The binder covers a surface of a YruB-family glutaredoxin-like protein from Bacillota where several loops and a strand lie between helices. Exposed aromatic and aliphatic side chains share this surface with open backbone groups and charged residues.

Target sequence: MENITVYTSTSCHYCHLLKDYLKEKNVAFDERNIDTDSDARAFLIKNRIMGVPAMYVGEQQIVGFDKEKIDEVLGL

The starting antibody Fv has a heavy chain (HC) and a light chain (LC), each numbered sequentially: VH: EVQLQQSGAELVKPGASVKISCKASGYTSKITSINWVKQSRGKSLEWIGYISDYDGYTNYNQRFKGKATLTVDKSSSTAYIQLNSLTSEDSAVYYCARDYGSSSTSLAYWGQGTSVTVSS VL: DIVMTQTTSSLSASLGDRVTISCRASQDILFSLNWYQQKPDGTVKLLLYYAKISLSGVPSRFSGSGSGTDYSLTISNLEPEDIATYYCQQSYGDPITFGGGTKLEIK

Structure prediction before any mutation:
Amino acid sequence: MENITVYTSTSCHYCHLLKDYLKEKNVAFDERNIDTDSDARAFLIKNRIMGVPAMYVGEQQIVGFDKEKIDEVLGL
Amino acid sequence: EVQLQQSGAELVKPGASVKISCKASGYTSKITSINWVKQSRGKSLEWIGYISDYDGYTNYNQRFKGKATLTVDKSSSTAYIQLNSLTSEDSAVYYCARDYGSSSTSLAYWGQGTSVTVSS
Amino acid sequence: DIVMTQTTSSLSASLGDRVTISCRASQDILFSLNWYQQKPDGTVKLLLYYAKISLSGVPSRFSGSGSGTDYSLTISNLEPEDIATYYCQQSYGDPITFGGGTKLEIK
């Protein structure tokens, strides 16, 4: 299974929605909070990502809670 | 391309209420929020709050609790702000703005603004 | 609330100039800073996010810099359409807050 990483911030409503959705679907993921993890913040800036949540499934990138794309990438 | 169209200017009396609409057009599969921003004459922008068009979740600037009520009609893709108990301090241009489908950190799409004038 | 300060409220410059607009936060905002352009007709556009990343379609003459509490917007090779008021805005804290704006005029 591809590694799944979710970049979040502490008070991000859509990050909470995304995490809840993945848990509901029994999808395991690693969380990186850009408020407490400076390397994670630097990664988003380097990759010109507009904000959180940002989800990576292997090399595939999904920015925002884009439910249609998440379902497609995860086969849900 | 997301576009936001706001309702027209309002001239109202003190104590009245006003409701401003913000209609979104253009498709996105991302879940986003409509933010509201106040700009008084000669002053900076003040964030009022946002409402999610997915689940109706709201986050208000504490300074506007009780003054502003945010609602959304998903069937018409229209967000609303209602301003209550109007005073001259409420005279301003009110903007709606949609974030880019992530945390409400960057207001990428703006409506044209709606002028509210509270006479007297 | 995090207070955003733009100490220069008005700035005059000539066509072709390079101008720098400053923005200071009352605490470290960890690059969570946006720049907006408000044209005289009231139209508002997001120019830069995360202090220095340009949106698609923003001219390359607009650039951002800074870290911690001190941030800047630089406009190179000033053009007539750059007549506007420029606002910084932090998105680190709740509520989000804006600077007082810097009105740019072409003399």

All structures and outcomes here are computed, and no affinity measurement backs them. Antibody residues carry an HC or LC label, and unlabelled residues belong to the target.

## LC position 53, valine

Valine in place of LC Ile53, in CDR-L2, leaves predicted binding unchanged. Isoleucine rests against Ile45 and Arg48, while the shorter valine keeps only Arg48. HC Ser103 also loses contact with Cys12. Neither loss appears costly.

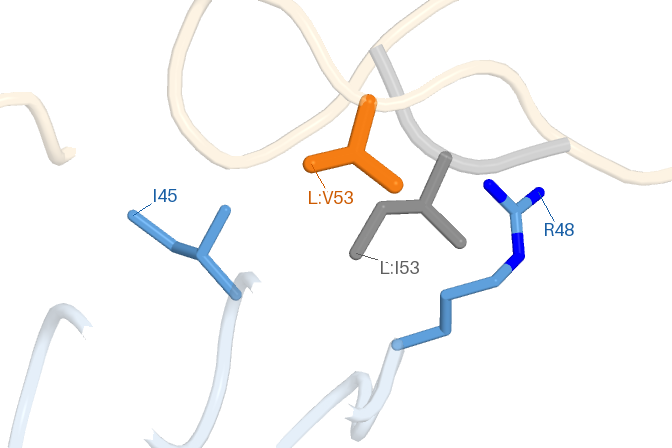
Valine replaces LC Ile53 beside Ile45 and Arg48, with the old side chain gray, the new one orange and target residues blue. Here and below, any dashes link polar atoms that lie close in one sampled model; the description keeps to bonds found in a majority of the models.

## HC position 50, methionine

With methionine in place of HC Tyr50, in CDR-H2, the mutant ranks about level with the best design so far. The tyrosine only grazes His13 and methionine finds no lasting partner, so this position seems to contribute little.

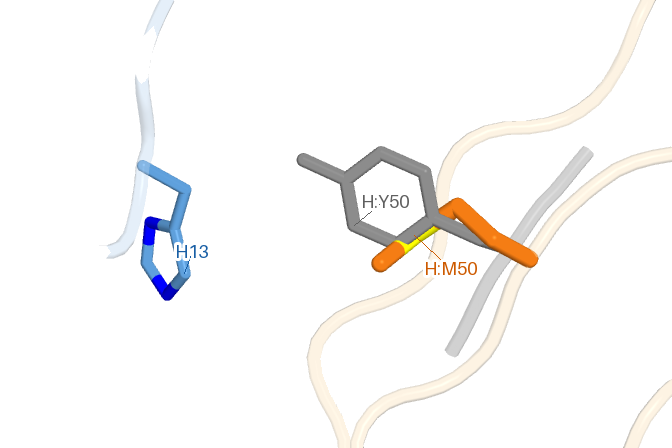
Methionine replaces HC Tyr50 near His13.

## LC positions 30, 49, 50 and 53

Glutamate in place of LC Leu30, serine in place of LC Tyr49, leucine in place of LC Tyr50 and valine in place of LC Ile53 together leave predicted binding much the same. The glutamate forms a salt bridge with Arg41 and reaches Ile45. The leucine trades Ile45 for Arg48, Ile49 and Met50, and the valine keeps only Arg48. Serine gives up the tyrosine's hydrogen bond to the Arg48 backbone and most of its contact with Met50. Gains and losses may cancel.

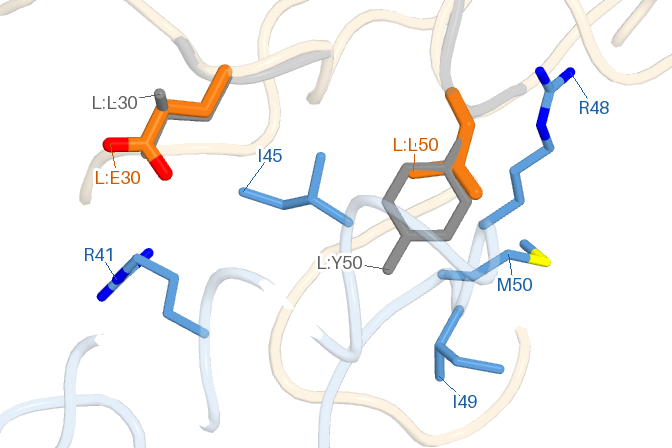
LC Leu50 and LC Glu30 appear with Arg41, Ile45 and Arg48 to Met50, the old binder overlaid on the new pose.

## LC position 50, aspartate

Aspartate in place of LC Tyr50 is predicted to destabilize the complex. The tyrosine lies against Ile45, whereas the mutant cannot be placed reliably. A small, charged side chain probably suits this nonpolar patch poorly, since burying a carboxylate strips away its water.

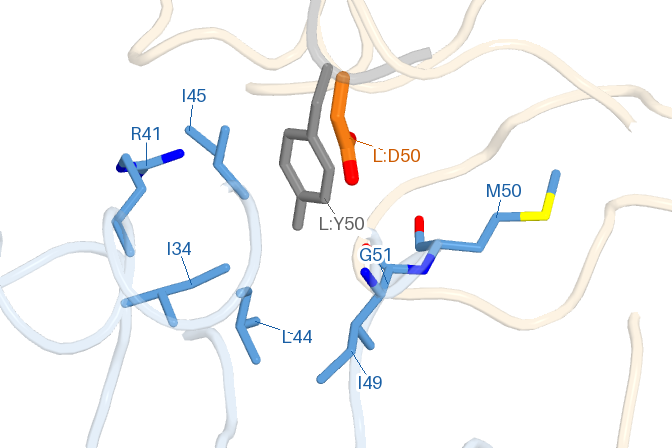
Aspartate replaces LC Tyr50 near Leu44, Ile45 and Ile49, with the mutant overlaid on the earlier pose.

## LC position 53, glutamine

Glutamine in place of LC Ile53 underperforms in silico. It retains Ile45 but loses Arg48, the reverse of the tolerated valine. This suggests that nonpolar contact with Arg48 is the more useful of the two.

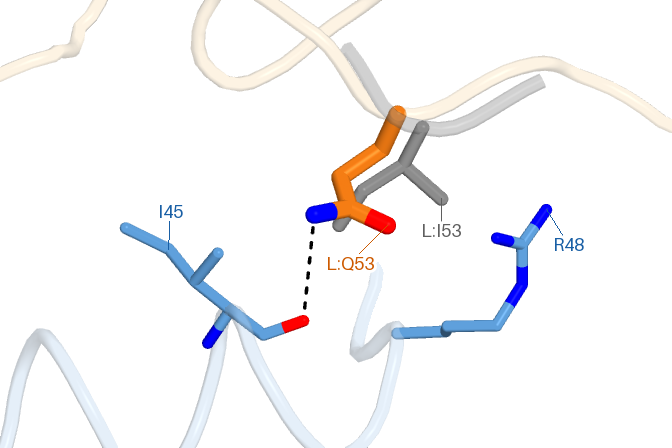
Glutamine replaces LC Ile53 beside Ile45 and Arg48.

## HC positions 27, 33 and 57, LC position 92

A mutant with phenylalanine in place of HC Tyr27, methionine in place of HC Ser33, asparagine in place of HC Tyr57 and glutamate in place of LC Tyr92 ranks worse. Phenylalanine lacks the hydroxyl for bonding to Glu68, and CDR-H1 also loses hydrogen bonds to Asp66 and the backbones of Val63 and Phe65. Methionine contacts His13 and Tyr14 but keeps only the backbone bond to Tyr14, while asparagine still meets His13. The glutamate puts negative charge near Asp35. Both the lost bonds and this repulsion could contribute.

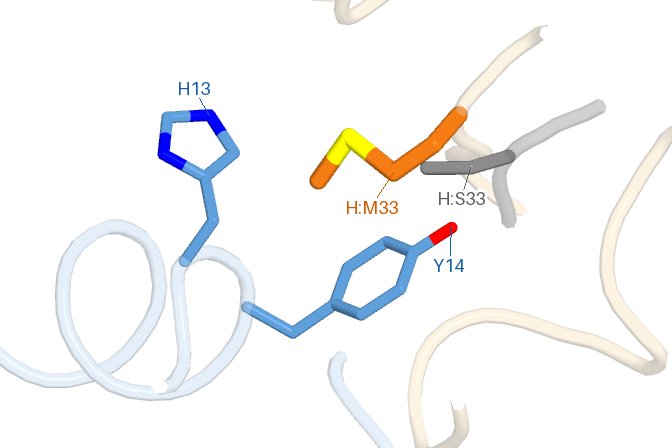
Methionine replaces HC Ser33 beside His13 and Tyr14.

## HC positions 29, 55 and 105, LC position 30

Tyrosine in place of HC Ser29, asparagine in place of HC Asp55, serine in place of HC Thr105 and isoleucine in place of LC Leu30 reduce predicted binding. Originally, HC Ser29 hydrogen-bonds to Asp66 and HC Asp55 to His13, while LC Leu30 leans on Arg41 and HC Thr105 skims Met50. The mutant's pose is too uncertain to show which change matters.

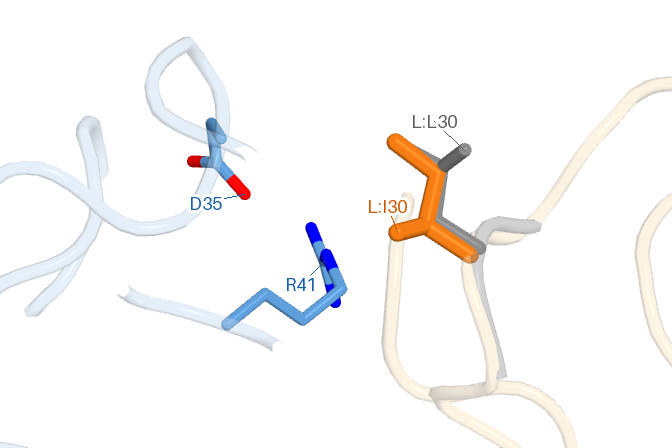
Isoleucine replaces LC Leu30 near Asp35 and Arg41, with the mutant overlaid on the earlier pose.

## HC positions 55, 57 and 102, LC position 53

Combining asparagine in place of HC Asp55, phenylalanine in place of HC Tyr57, proline in place of HC Ser102 and methionine in place of LC Ile53 is expected to reduce affinity. No dependable pose emerges. The first two mutations alter partners of His13, and proline may constrain CDR-H3 where serine meets Gly51 and Val52, but the effects cannot be separated.

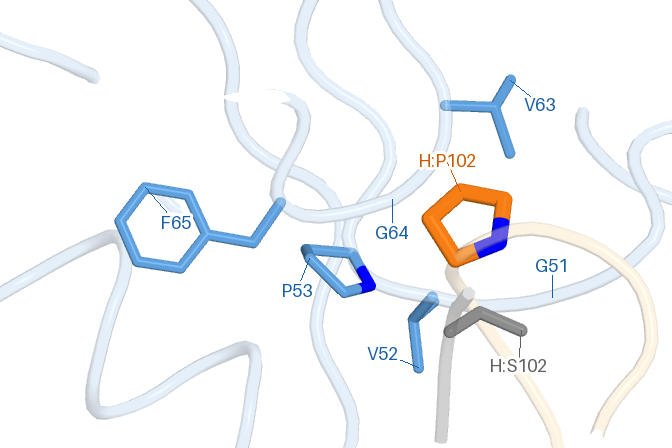
Proline replaces HC Ser102 near Gly51, Val52 and Phe65, with the mutant overlaid on the earlier pose.

## HC positions 31, 32 and 105, LC position 53

With tyrosine in place of HC Ile31, serine in place of HC Thr32, glutamate in place of HC Thr105 and valine in place of LC Ile53, the mutant ranks worse. The original HC Ile31 sits against Tyr14 and Phe65, and the threonines brush Tyr14 and Met50, respectively. The new arrangement is unresolved, so contacts cannot explain the decline. Valine is tolerated alone, which points toward the HC mutations or the combination.

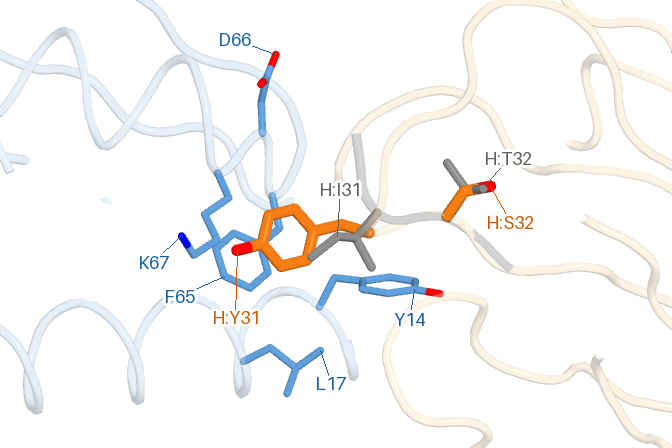
HC Tyr31 and HC Ser32 appear near Tyr14, Phe65 and Lys67, with the mutant overlaid on the earlier pose.

## HC position 100, tryptophan

Tryptophan in place of HC Tyr100, in CDR-H3, makes no clear difference to predicted binding. Either ring rests on Met50, and HC Ser103 loses its contact with Cys12. Extra aromatic surface apparently adds little here.

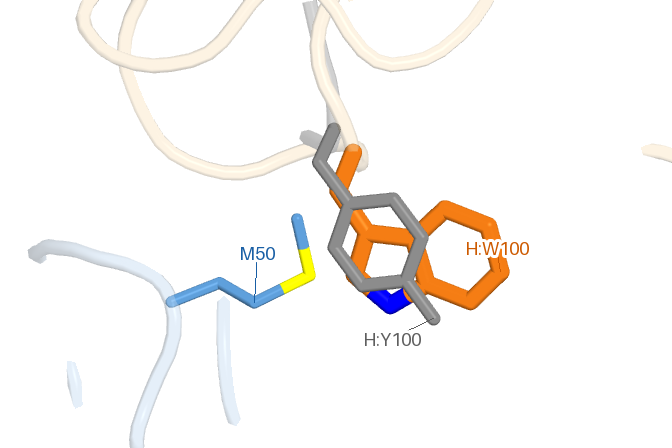
Tryptophan replaces HC Tyr100 beside Met50.

## HC positions 57, 102 and 105, LC position 30

Phenylalanine in place of HC Tyr57, lysine in place of HC Ser102, leucine in place of HC Thr105 and valine in place of LC Leu30 together underperform in silico. The original residues meet His13, the Gly51–Val52 loop, Met50 and Arg41, respectively. Larger CDR-H3 side chains might crowd that loop, but without a trustworthy pose the cause remains open.

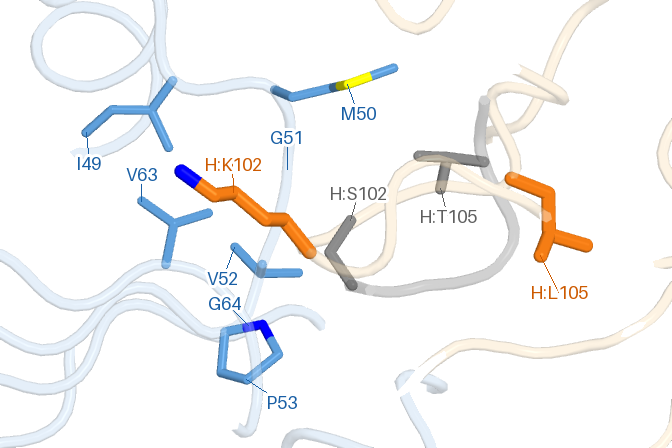
HC Lys102 and HC Leu105 appear near Met50, Gly51 and Val52, with the mutant overlaid on the earlier pose.

## HC positions 100 and 101, LC positions 49 and 53

Glycine in place of HC Tyr100, isoleucine in place of HC Gly101, phenylalanine in place of LC Tyr49 and valine in place of LC Ile53 improve predicted binding. All four are carried forward in the best design so far.

Bulk moves one step along CDR-H3. HC position 100 nearly lets go of Met50, while the isoleucine covers Met50, Gly51 and Val63, where glycine only skimmed Gly64 and Phe65. HC Ser102 now contacts Phe65 and hydrogen-bonds to its backbone. The phenylalanine, a framework residue, keeps Met50 and replaces a hydrogen bond to Arg48 with packing, and the valine retains Arg48. CDR-H1 loses its bonds to Asp66 and Glu68. Better nonpolar coverage plausibly outweighs these losses, although no single mutation can be credited.

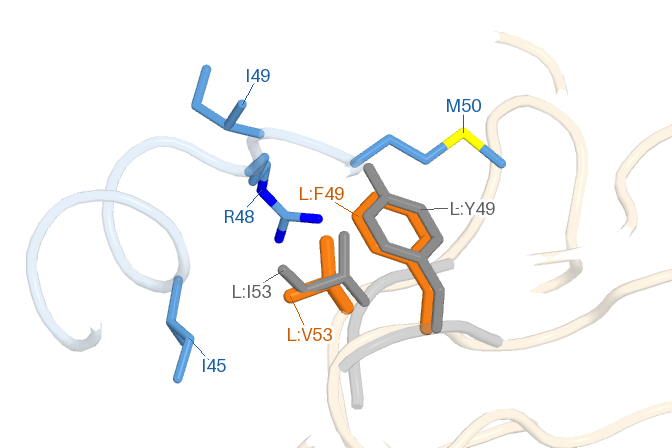
LC Phe49 and LC Val53 appear with Ile45, Arg48, Ile49 and Met50.

## LC position 32, arginine

Arginine in place of LC Ser32, in CDR-L1, is expected to enhance affinity, and it joins the best design so far. Serine has no steady partner. Arginine lies along Ile34 and forms a salt bridge with Asp35, so its length and positive charge both seem useful.

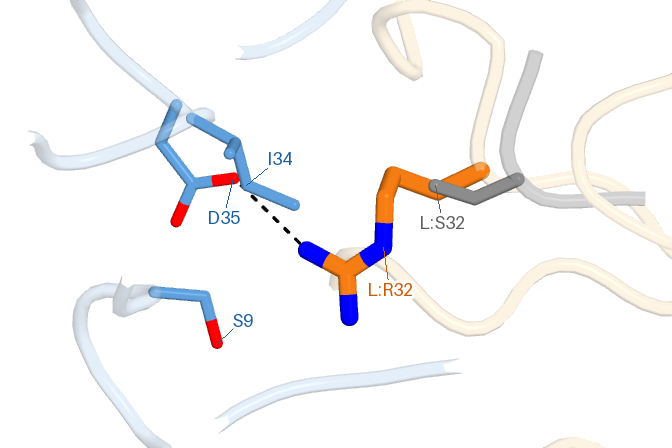
Arginine replaces LC Ser32 near Ser9, Ile34 and Asp35.

## HC position 31, tyrosine

Tyrosine in place of HC Ile31, in CDR-H1, outperforms the best design so far in silico and is kept. Like isoleucine it contacts Tyr14 and Phe65, but it also reaches Lys67 and restores a backbone hydrogen bond with Phe65. HC Ser29 and HC Lys30 regain bonds to Asp66 and the Val63 backbone, while HC Asp53 gains a bond to Tyr14 as HC Ser33 loses one. The ring may seat the whole loop better. Its earlier poor showing came with other mutations and in a different background.

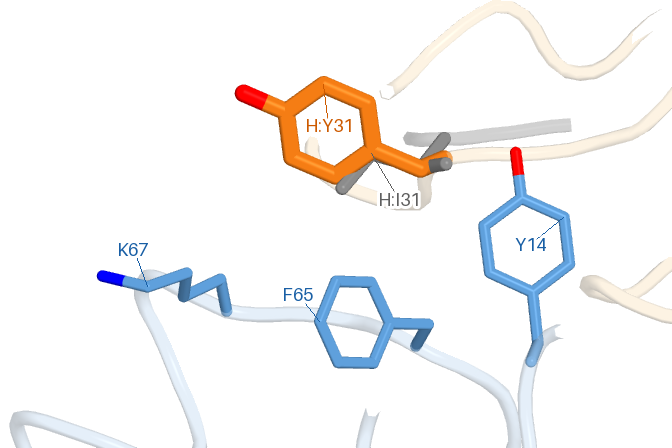
Tyrosine replaces HC Ile31 among Tyr14, Phe65 and Lys67.

## HC positions 52 and 102, LC positions 30 and 92

A mutant with methionine in place of HC Ser52, valine in place of HC Ser102, glutamate in place of LC Leu30 and histidine in place of LC Tyr92 ranks far worse. Methionine touches His13 and Tyr14 but loses the serine's hydrogen bond to Tyr14. Valine abandons Tyr14, Gly64 and Phe65, merely skimming Met50 to Val52. Neither new LC residue holds a contact, so the earlier glutamate bridge to Arg41 does not recur.

CDR-H1 loses bonds to Val63, Asp66 and Glu68. LC Tyr50 gains a bond to Arg41, but LC Arg32 also approaches that like charge. The interface appears to have shifted, possibly through loss of the serine anchors.

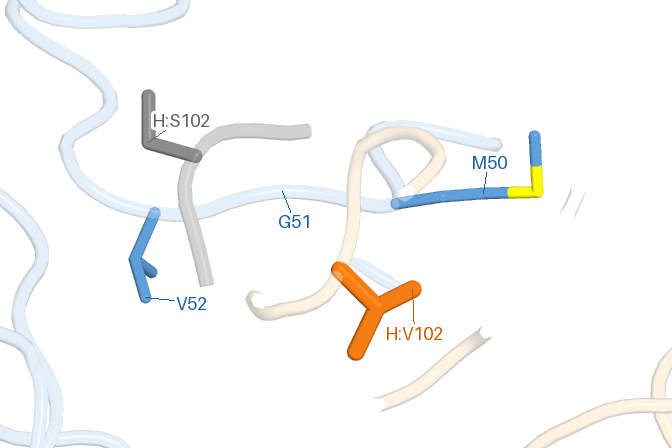
Valine replaces HC Ser102 near Met50, Gly51 and Val52, with the old binder overlaid on the new pose.

## HC position 33, proline

Proline in place of HC Ser33 is predicted to destabilize the complex. It packs against Tyr14, which serine now only brushes, but HC Tyr54 loses its own contact with that ring. Proline's rigid backbone may disturb the fit around Tyr14.

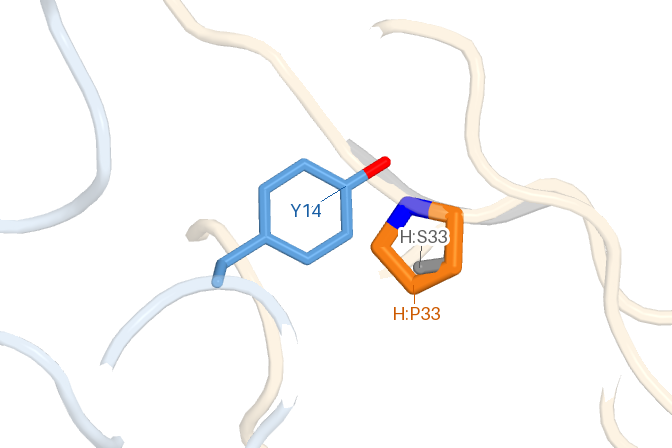
Proline replaces HC Ser33 beside Tyr14.

## What the target favors

The best design overall carries HC Tyr31, Gly100 and Ile101 with LC Arg32, Phe49 and Val53. It ranks far better than the start, with a confidently predicted interface.

Final sequences: VH: EVQLQQSGAELVKPGASVKISCKASGYTSKYTSINWVKQSRGKSLEWIGYISDYDGYTNYNQRFKGKATLTVDKSSSTAYIQLNSLTSEDSAVYYCARDGISSSTSLAYWGQGTSVTVSS VL: DIVMTQTTSSLSASLGDRVTISCRASQDILFRLNWYQQKPDGTVKLLLFYAKVSLSGVPSRFSGSGSGTDYSLTISNLEPEDIATYYCQQSYGDPITFGGGTKLEIK

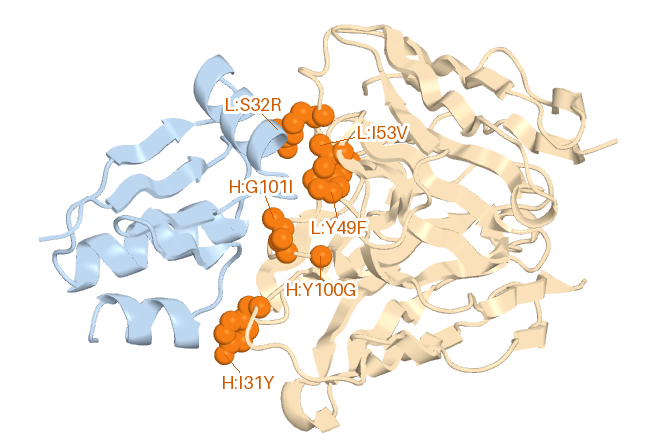
The final complex shows the target in pale blue, the binder in pale orange and side chains that differ from the start as orange spheres.

The predictions favor an aromatic ring at HC 31 against Tyr14, Phe65 and Lys67, and a long, positive side chain at LC 32 for Ile34 and Asp35. Each has support from a single mutation. Support for aliphatic bulk at HC 101, over Met50 to Val52 and Val63, comes only in combination with glycine at HC 100 and other changes. Across Ile45, Arg48 and Met50, the models prefer largely nonpolar side chains at LC 49, 50 and 53.

The favored design also keeps its hydrogen bonds: serines at HC 52 and 102 to Tyr14 and the Phe65 backbone, HC Asp55 to His13, and CDR-H1 to Val63, Asp66 and Glu68. The predictions argue against aspartate at LC 50, glutamine at LC 53 and proline at HC 33. More tentatively, they discourage placing negative charge beside Asp35 or replacing HC Ser102, since those changes occur only in combined mutants.